# Mutations in a minibinder modelled against a PaaI family thioesterase

The surface covered by the binder consisted mainly of β-strands and adjoining loops of a PaaI family thioesterase from Pseudomonadota. It combined nonpolar side chains with polar and charged ones, and the binder, a helical protein of 65 residues, lay across it. All structures and changes in binding described here were predicted by computation, and none was observed experimentally.

Target sequence: MTSETSLGLSDQAAAAFDSTAEIPPGFFPYVSISPYIAHLGPMYQREDENGLMVIGLRIGESHLNLHRKAHGGMLAVLIDNAYGYNIARVRQQSVVTAHLSIDYLEAVEPGDWLEAHVRLTKSGGRLCFAECILRVGEREMVRANGILPIVKTAS

Starting binder sequence: GYTAEDDERDIEDAALYIIKYYVLPGAWDMDDALLLERASDGQRSSSRAVARELFDAFIPLADNQ

In silico complex, binder last:
Amino acid sequence: MTSETSLGLSDQAAAAFDSTAEIPPGFFPYVSISPYIAHLGPMYQREDENGLMVIGLRIGESHLNLHRKAHGGMLAVLIDNAYGYNIARVRQQSVVTAHLSIDYLEAVEPGDWLEAHVRLTKSGGRLCFAECILRVGEREMVRANGILPIVKTAS
Amino acid sequence: GYTAEDDERDIEDAALYIIKYYVLPGAWDMDDALLLERASDGQRSSSRAVARELFDAFIPLADNQ
Repeated sequence: MTSETSLGLSDQAAAAFDSTAEIPPGFFPYVSISPYIAHLGPMYQREDENGLMVIGLRIGESHLNLHRKAHGGMLAVLIDNAYGYNIARVRQQSVVTAHLSIDYLEAVEPGDWLEAHVRLTKSGGRLCFAECILRVGEREMVRANGILPIVKTAS
Repeated sequence: GYTAEDDERDIEDAALYIIKYYVLPGAWDMDDALLLERASDGQRSSSRAVARELFDAFIPLADNQ
């Protein structure tokens, strides 16, 4: 057995997953301690011009429904996670999701680089209102809106 | 603490949310000023009433965490 075999397995795994190839400039790893979120595989983040974090991932086989499109439930999880993460970062608030409305406009394909773009309202009261657009390039694949009540925490 | 001004602001934000997503067609890209200009007095009044109901319903969810 040659040394190429051991290096080949590592290189093949990285190439087959393709998790770092064609990652758009500015993205760096997103790490979640939630096992459910971590199960989605490698995710990445970058800050947008408004100080919010864009969450990105490459759509692979584990994300697909029976029609070989990104699973609508998985997309809902991505949106919900993007809301909670951004609210925690920007407002240092913890929330629960009371309402999540999603319009699935175009199917997301295997191989797509999908980005979750969040917008938050200015309110800092008892409810957070959020919007999310999932994009592939310039195309808006999904539009969502949500109501997220703020959990009281001692400060 | 949470003042009457904070409550009024939260209700106004909730009303604008309702107007944007459930009352005015094609309003996704409208800012708050345009939403208020386009909504009728009746639409704004109804949206505030719904906002109060949603506010009262959803706050206990957070308080019970």

Each variant carried one mutation and was compared with the current lead, the best design up to that point, which was initially the starting binder. Residues numbered up to 65 belong to the binder, and all those with higher numbers to the target.

## The ends of the binder and the margins of the site

With phenylalanine in place of Leu61, the modelled interface deteriorated. The leucine, in the binder's third helix, had only grazed target Ala98. A larger ring might have extended that contact, but the variant could not be placed reliably on the target, which left the cause unclear.

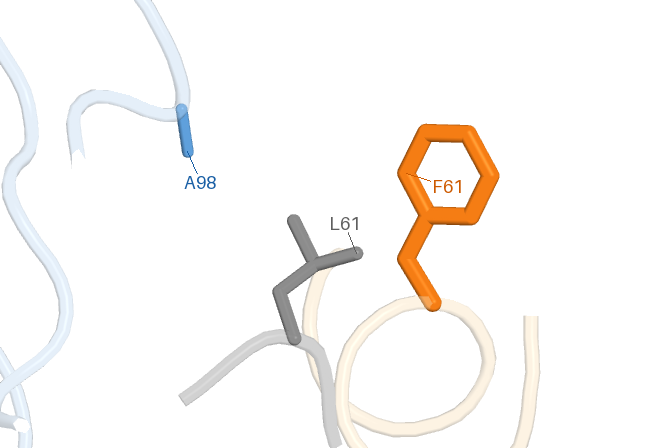
Phenylalanine in place of Leu61 near target Ala98, overlaid on the earlier pose, with the old side chain gray, the new one orange and target residues blue. In every panel, a dashed line is a polar contact in that particular model; the text counts only contacts that most of the models share.

Asparagine in place of Asp10 was expected to give a weaker binder. From the first helix, the aspartate had hydrogen-bonded to target Ser123 and to the backbone of Gly125 and Arg126, while resting against Gly125. The variant's position was uncertain. Asparagine has nearly the same shape but no charge, so the carboxylate was probably the better acceptor for this stretch of backbone.

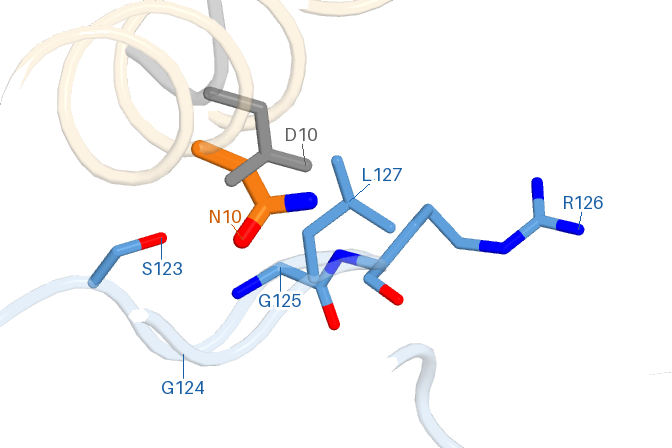
Asparagine in place of Asp10, overlaid on the earlier pose, with target Ser123 through Leu127.

One turn along that helix, glutamine in place of Asp13 also made the modelled interface worse. The aspartate had formed hydrogen bonds with both the side chain and the backbone of target Ser123. Glutamine can make such bonds too, but it is longer and neutral, and no dependable binding arrangement emerged for it.

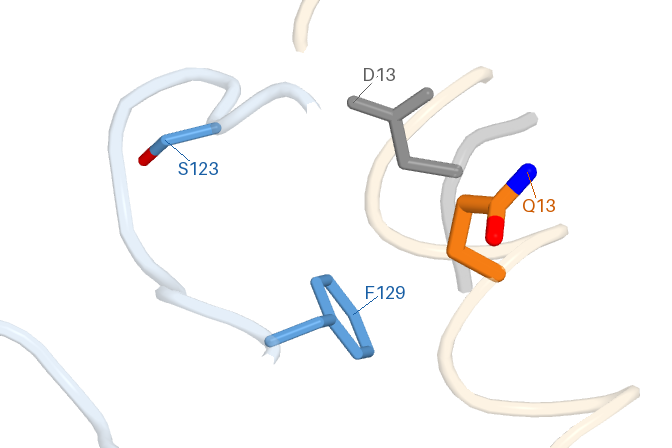
Glutamine in place of Asp13, with target Ser123 and Phe129.

The variant with proline in place of Leu54 was predicted to bind more weakly. Leu54 had made only marginal contact with target Ile147, and the proline variant had no well-defined pose. Because proline lacks the backbone NH needed within a helix, distortion of the third helix seemed a likelier cause than loss of that contact.

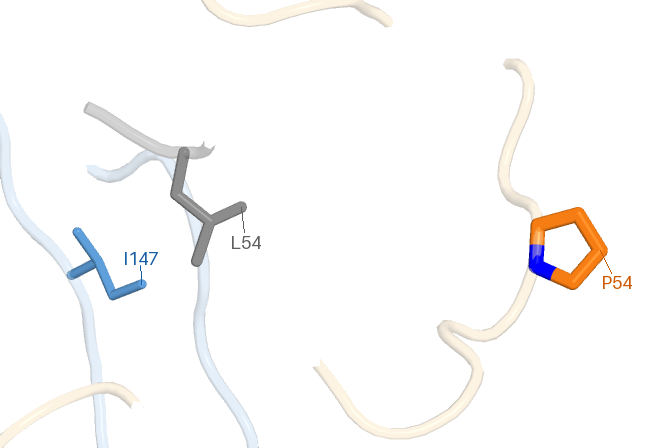
Proline in place of Leu54, overlaid on the earlier pose, beside target Ile147.

At the binder's C terminus, aspartate in place of Gln65 caused the modelled interface to deteriorate. The glutamine had lain against target Val96 and Val151. The variant could not be docked with confidence, but a short, charged side chain would plausibly have been a poor neighbour for these nonpolar residues.

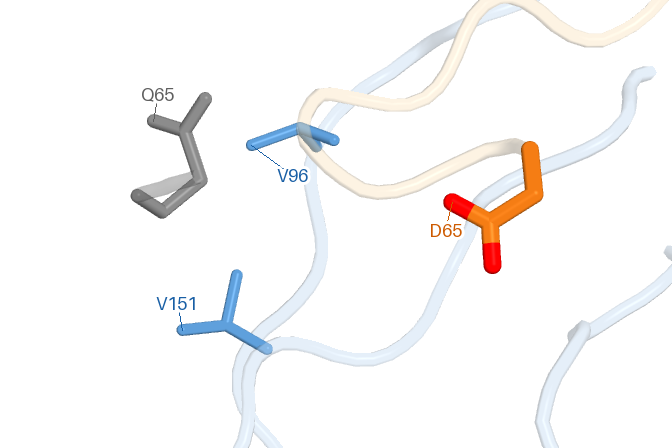
Aspartate in place of Gln65, overlaid on the earlier pose, with target Val96 and Val151.

## The first helix against the target's strands

Glutamine in place of Tyr21 yielded a weaker predicted binder. The tyrosine had hydrogen-bonded to target Glu131 and packed against both Glu131 and Asn145. No reliable complex was obtained for the variant. Glutamine retained a polar tip but lacked the ring's reach and flat surface, which may have been needed to combine bonding with packing.

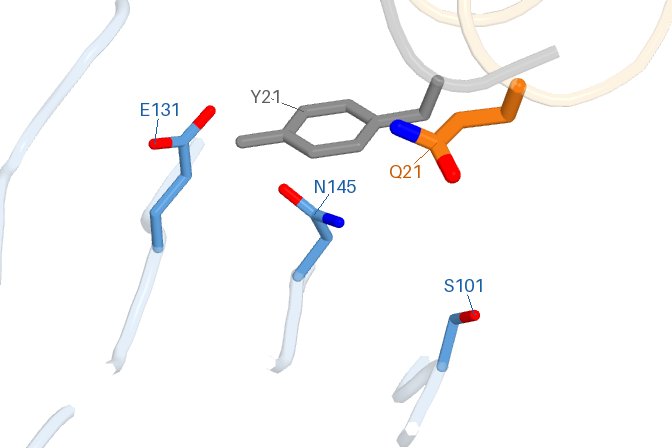
Glutamine in place of Tyr21, with target Ser101, Glu131 and Asn145.

The modelled interface likewise deteriorated with aspartate in place of Ala14. The alanine's methyl group had sat against target Phe129, whereas the variant's placement was unresolved. Pressing a larger, charged group onto an aromatic ring would probably have cost it water without supplying a partner, and aspartate also favors helices less than alanine does.

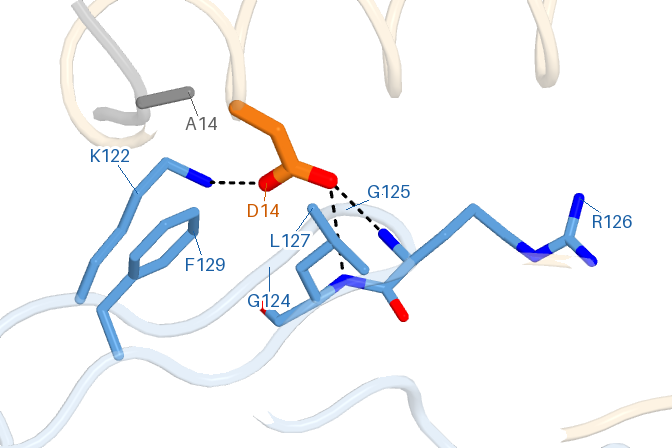
Aspartate in place of Ala14, with target Lys122, Gly124 through Leu127, and Phe129.

Threonine in place of Asp13 was expected to weaken binding. Its hydroxyl could in principle have taken over a hydrogen bond to target Ser123, but there was no trustworthy pose in which to check. Like glutamine before it, threonine removed the negative charge at this position.

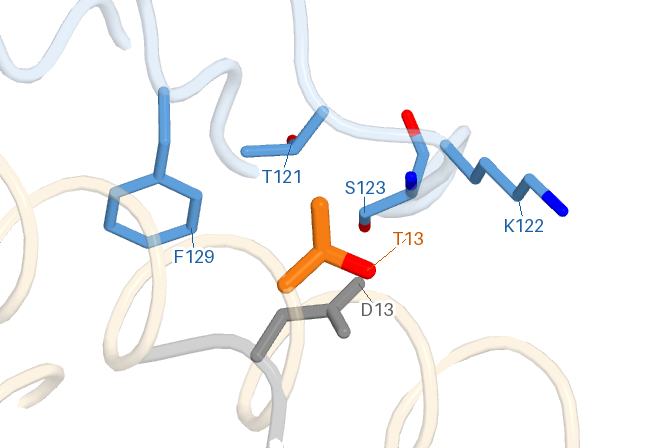
Threonine in place of Asp13, overlaid on the earlier pose, with target Thr121, Lys122, Ser123 and Phe129.

Serine in place of Asp13 was also predicted to be a weaker binder, and its position on the target was again uncertain. Long, branched and small neutral side chains had thus all fallen short, making bulk alone an unlikely explanation. The shared loss of the carboxylate, close to target Ser123 and the positively charged Lys122, fitted better.

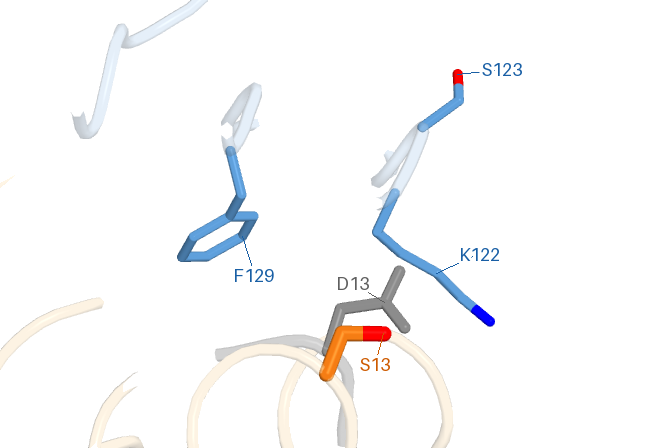
Serine in place of Asp13, with target Lys122, Ser123 and Phe129.

## The second and third helices and the tail

Tyrosine in place of Gln65 led to a poorer modelled interface. An aromatic ring might have been thought a good match for target Val96 and Val151, on which the glutamine had rested, yet the variant found no convincing pose. Together with the aspartate result, this suggested that the terminus was sensitive to more than charge.

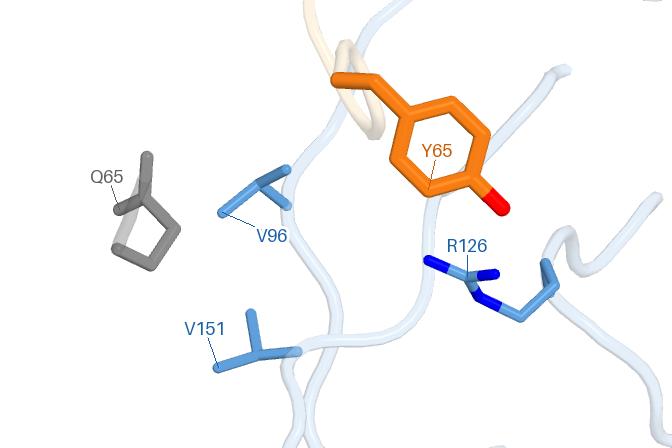
Tyrosine in place of Gln65, overlaid on the earlier pose, with target Val96, Arg126 and Val151.

Predicted binding weakened with glutamine in place of Phe55. This third-helix phenylalanine had packed against target Arg126 and Leu127, and without it the binder could not be positioned reliably. A polar amide was probably a poor substitute for a broad nonpolar face beside the leucine and the arginine's long side chain.

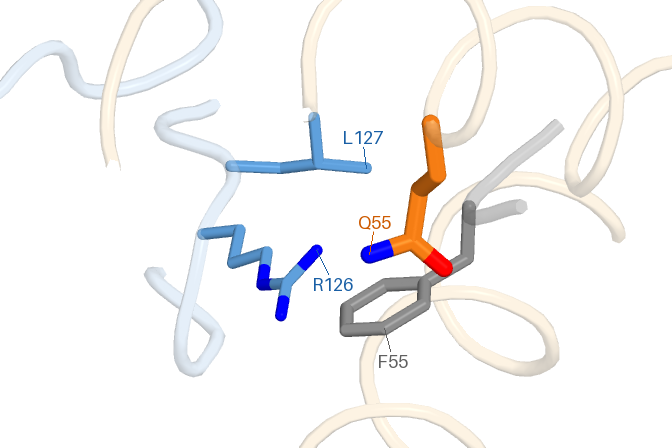
Glutamine in place of Phe55, with target Arg126 and Leu127.

With glutamine in place of Leu34, the modelled interface improved greatly. Neither residue, in the binder's second helix, made persistent contact with the target, and the differences appeared along the first helix. Binder Asp7 gained a salt bridge with target Arg126, while Asp10 packed against Arg126 and hydrogen-bonded to the backbone of Leu127. Asp10 gave up its bonds to Ser123 and the Gly125 backbone, and Asp13 lost its bond to the Ser123 side chain.

The effect was presumably indirect, perhaps a change in how the binder's helices settled against one another, but the contacts did not establish a mechanism. The result did show that the bonds to the Ser123 side chain were dispensable in this design. The variant became the current lead, and Gln34 was carried forward.

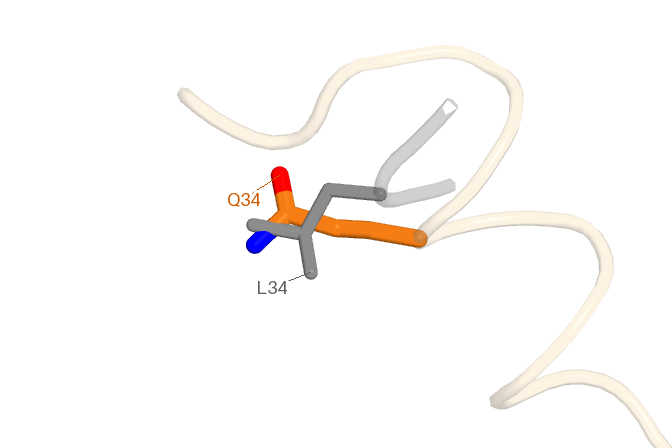
Glutamine in place of Leu34, with no target residue near enough to be drawn.

On that background, tyrosine in place of Leu61 was expected to give a stronger binder. The leucine had packed against target Ala98, whereas the tyrosine lay against Val96. Binder Tyr2 also gained a hydrogen bond to target Arg91, and the salt bridge between binder Asp63 and Arg126, seen in the starting design, reappeared.

A ring with a polar tip may have suited this edge of the site, covering the valine while leaving its hydroxyl in water. Phenylalanine had fared worse here, but it had been tried without Gln34, so the roles of the hydroxyl and the background could not be separated. This variant, carrying both Gln34 and Tyr61, became the current lead.

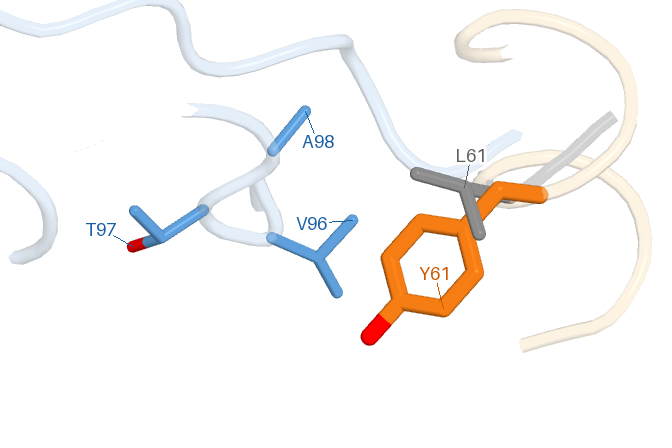
Tyrosine in place of Leu61, with target Val96, Thr97 and Ala98.

## The central tyrosines and the C terminus

Lysine in place of Tyr21 made the modelled interface deteriorate. The lysine formed a salt bridge with target Asp103, but did not keep the tyrosine's hydrogen bond to Glu131 or its packing on Glu131 and Asn145. Neighbouring binder Tyr17 lost its hydrogen bonds to Asn145, and Tyr2 lost its bond to Arg91, although Arg9 came to touch target Gly124. As with glutamine, a flexible polar chain apparently could not stand in for the ring, even with a new ion pair.

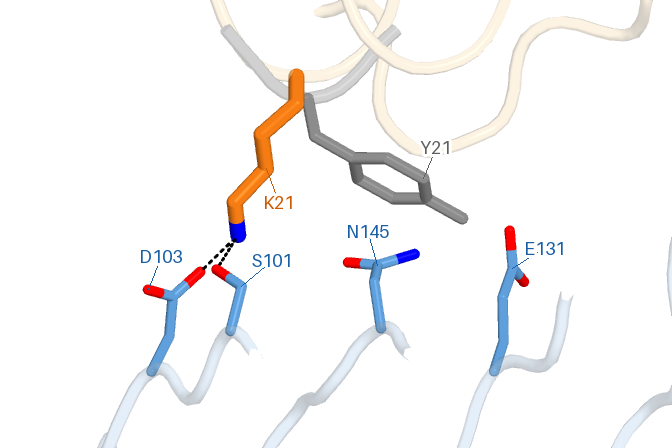
Lysine in place of Tyr21, with target Ser101, Asp103, Glu131 and Asn145.

A weaker binder was also predicted with lysine in place of Gln65. The lysine still reached target Val96 but no longer Val151. Elsewhere, binder Ile59 lost its packing on target Leu127, and the bond from Tyr2 to Arg91 disappeared. These losses suggested that a change at the tail could alter the seating of the binder further away.

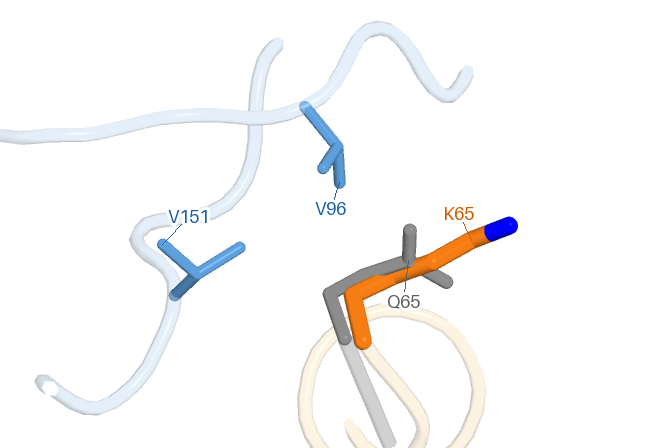
Lysine in place of Gln65, with target Val96 and Val151.

When phenylalanine stood in place of Tyr17, the modelled interface worsened. The ring still packed against target His99, Phe129, Asn145, Gly146 and Ile147, but the hydrogen bonds to His99, Asn145 and the backbone of Asn145 and Gly146 were gone. Binder Arg9 gained packing and a backbone hydrogen bond at target Gly124, while Trp28 lost contact with Ala144, Ile59 with Leu127, and Tyr2 with Arg91. Since the mutation removed only the hydroxyl, that group probably helped to anchor the helix by satisfying polar atoms beneath the ring.

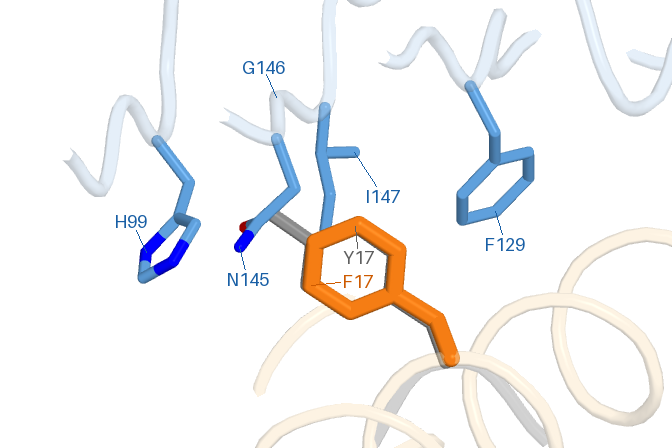
Phenylalanine in place of Tyr17, with target His99, Phe129, Asn145, Gly146 and Ile147.

Tyrosine in place of Gln65, now on the lead containing Gln34 and Tyr61, was expected to be a much weaker binder. The tyrosine packed against target Val96 and Val151, as the glutamine had. Binder Asp10 gained contact with target Gly124, and Tyr2 lost its hydrogen bond to Arg91. These modest differences did not explain so large a decline, and touching both valines was evidently not sufficient.

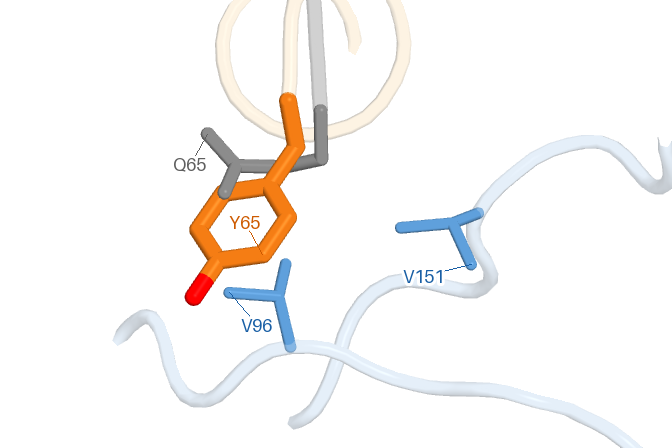
Tyrosine in place of Gln65 in the design carrying Gln34 and Tyr61, with target Val96 and Val151.

## The interface as a whole

The best design carried glutamine in place of Leu34 and tyrosine in place of Leu61. It was expected to be a much stronger binder than the starting design, and its interface was modelled with confidence.

Final binder sequence: GYTAEDDERDIEDAALYIIKYYVLPGAWDMDDAQLLERASDGQRSSSRAVARELFDAFIPYADNQ

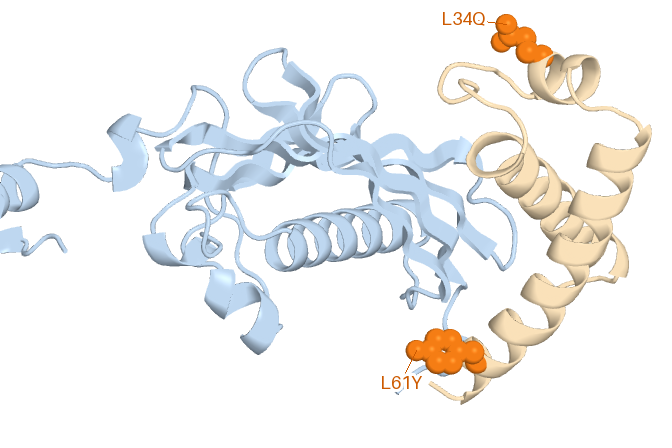
The final complex, with the target pale blue, the binder pale orange and the side chains that differ from the starting design shown as orange spheres.

At the centre of the site, the predictions favored tyrosines that both packed and hydrogen-bonded: binder Tyr17 against target His99, Asn145 and Gly146, and Tyr21 against Glu131 and Asn145. Beside them, they favored a small nonpolar residue at position 14, facing target Phe129, and aspartates at positions 10 and 13. In the final design, Asp10 bonded to the backbone of target Arg126 and Leu127, and Asp13 lay against Lys122 and Phe129.

Along the third helix and tail, the predictions favored phenylalanine at position 55 against target Leu127, tyrosine at 61 against Val96, and glutamine at 65 against Val96 and Val151. Away from the target, glutamine was strongly preferred to leucine at position 34. Binder Tyr2, Lys20, Tyr22, Trp28, Asp32, Phe58, Ile59, Ala62 and Asp63 also contacted the target, but were never varied, so their preferences remained unknown.

The changes to avoid, as modelled, were neutralizing Asp10 or Asp13, putting a carboxylate at position 14, removing the hydroxyl of Tyr17, exchanging the rings at 21 or 55 for flexible polar chains, introducing proline into the third helix, and ending the binder with aspartate, lysine or tyrosine.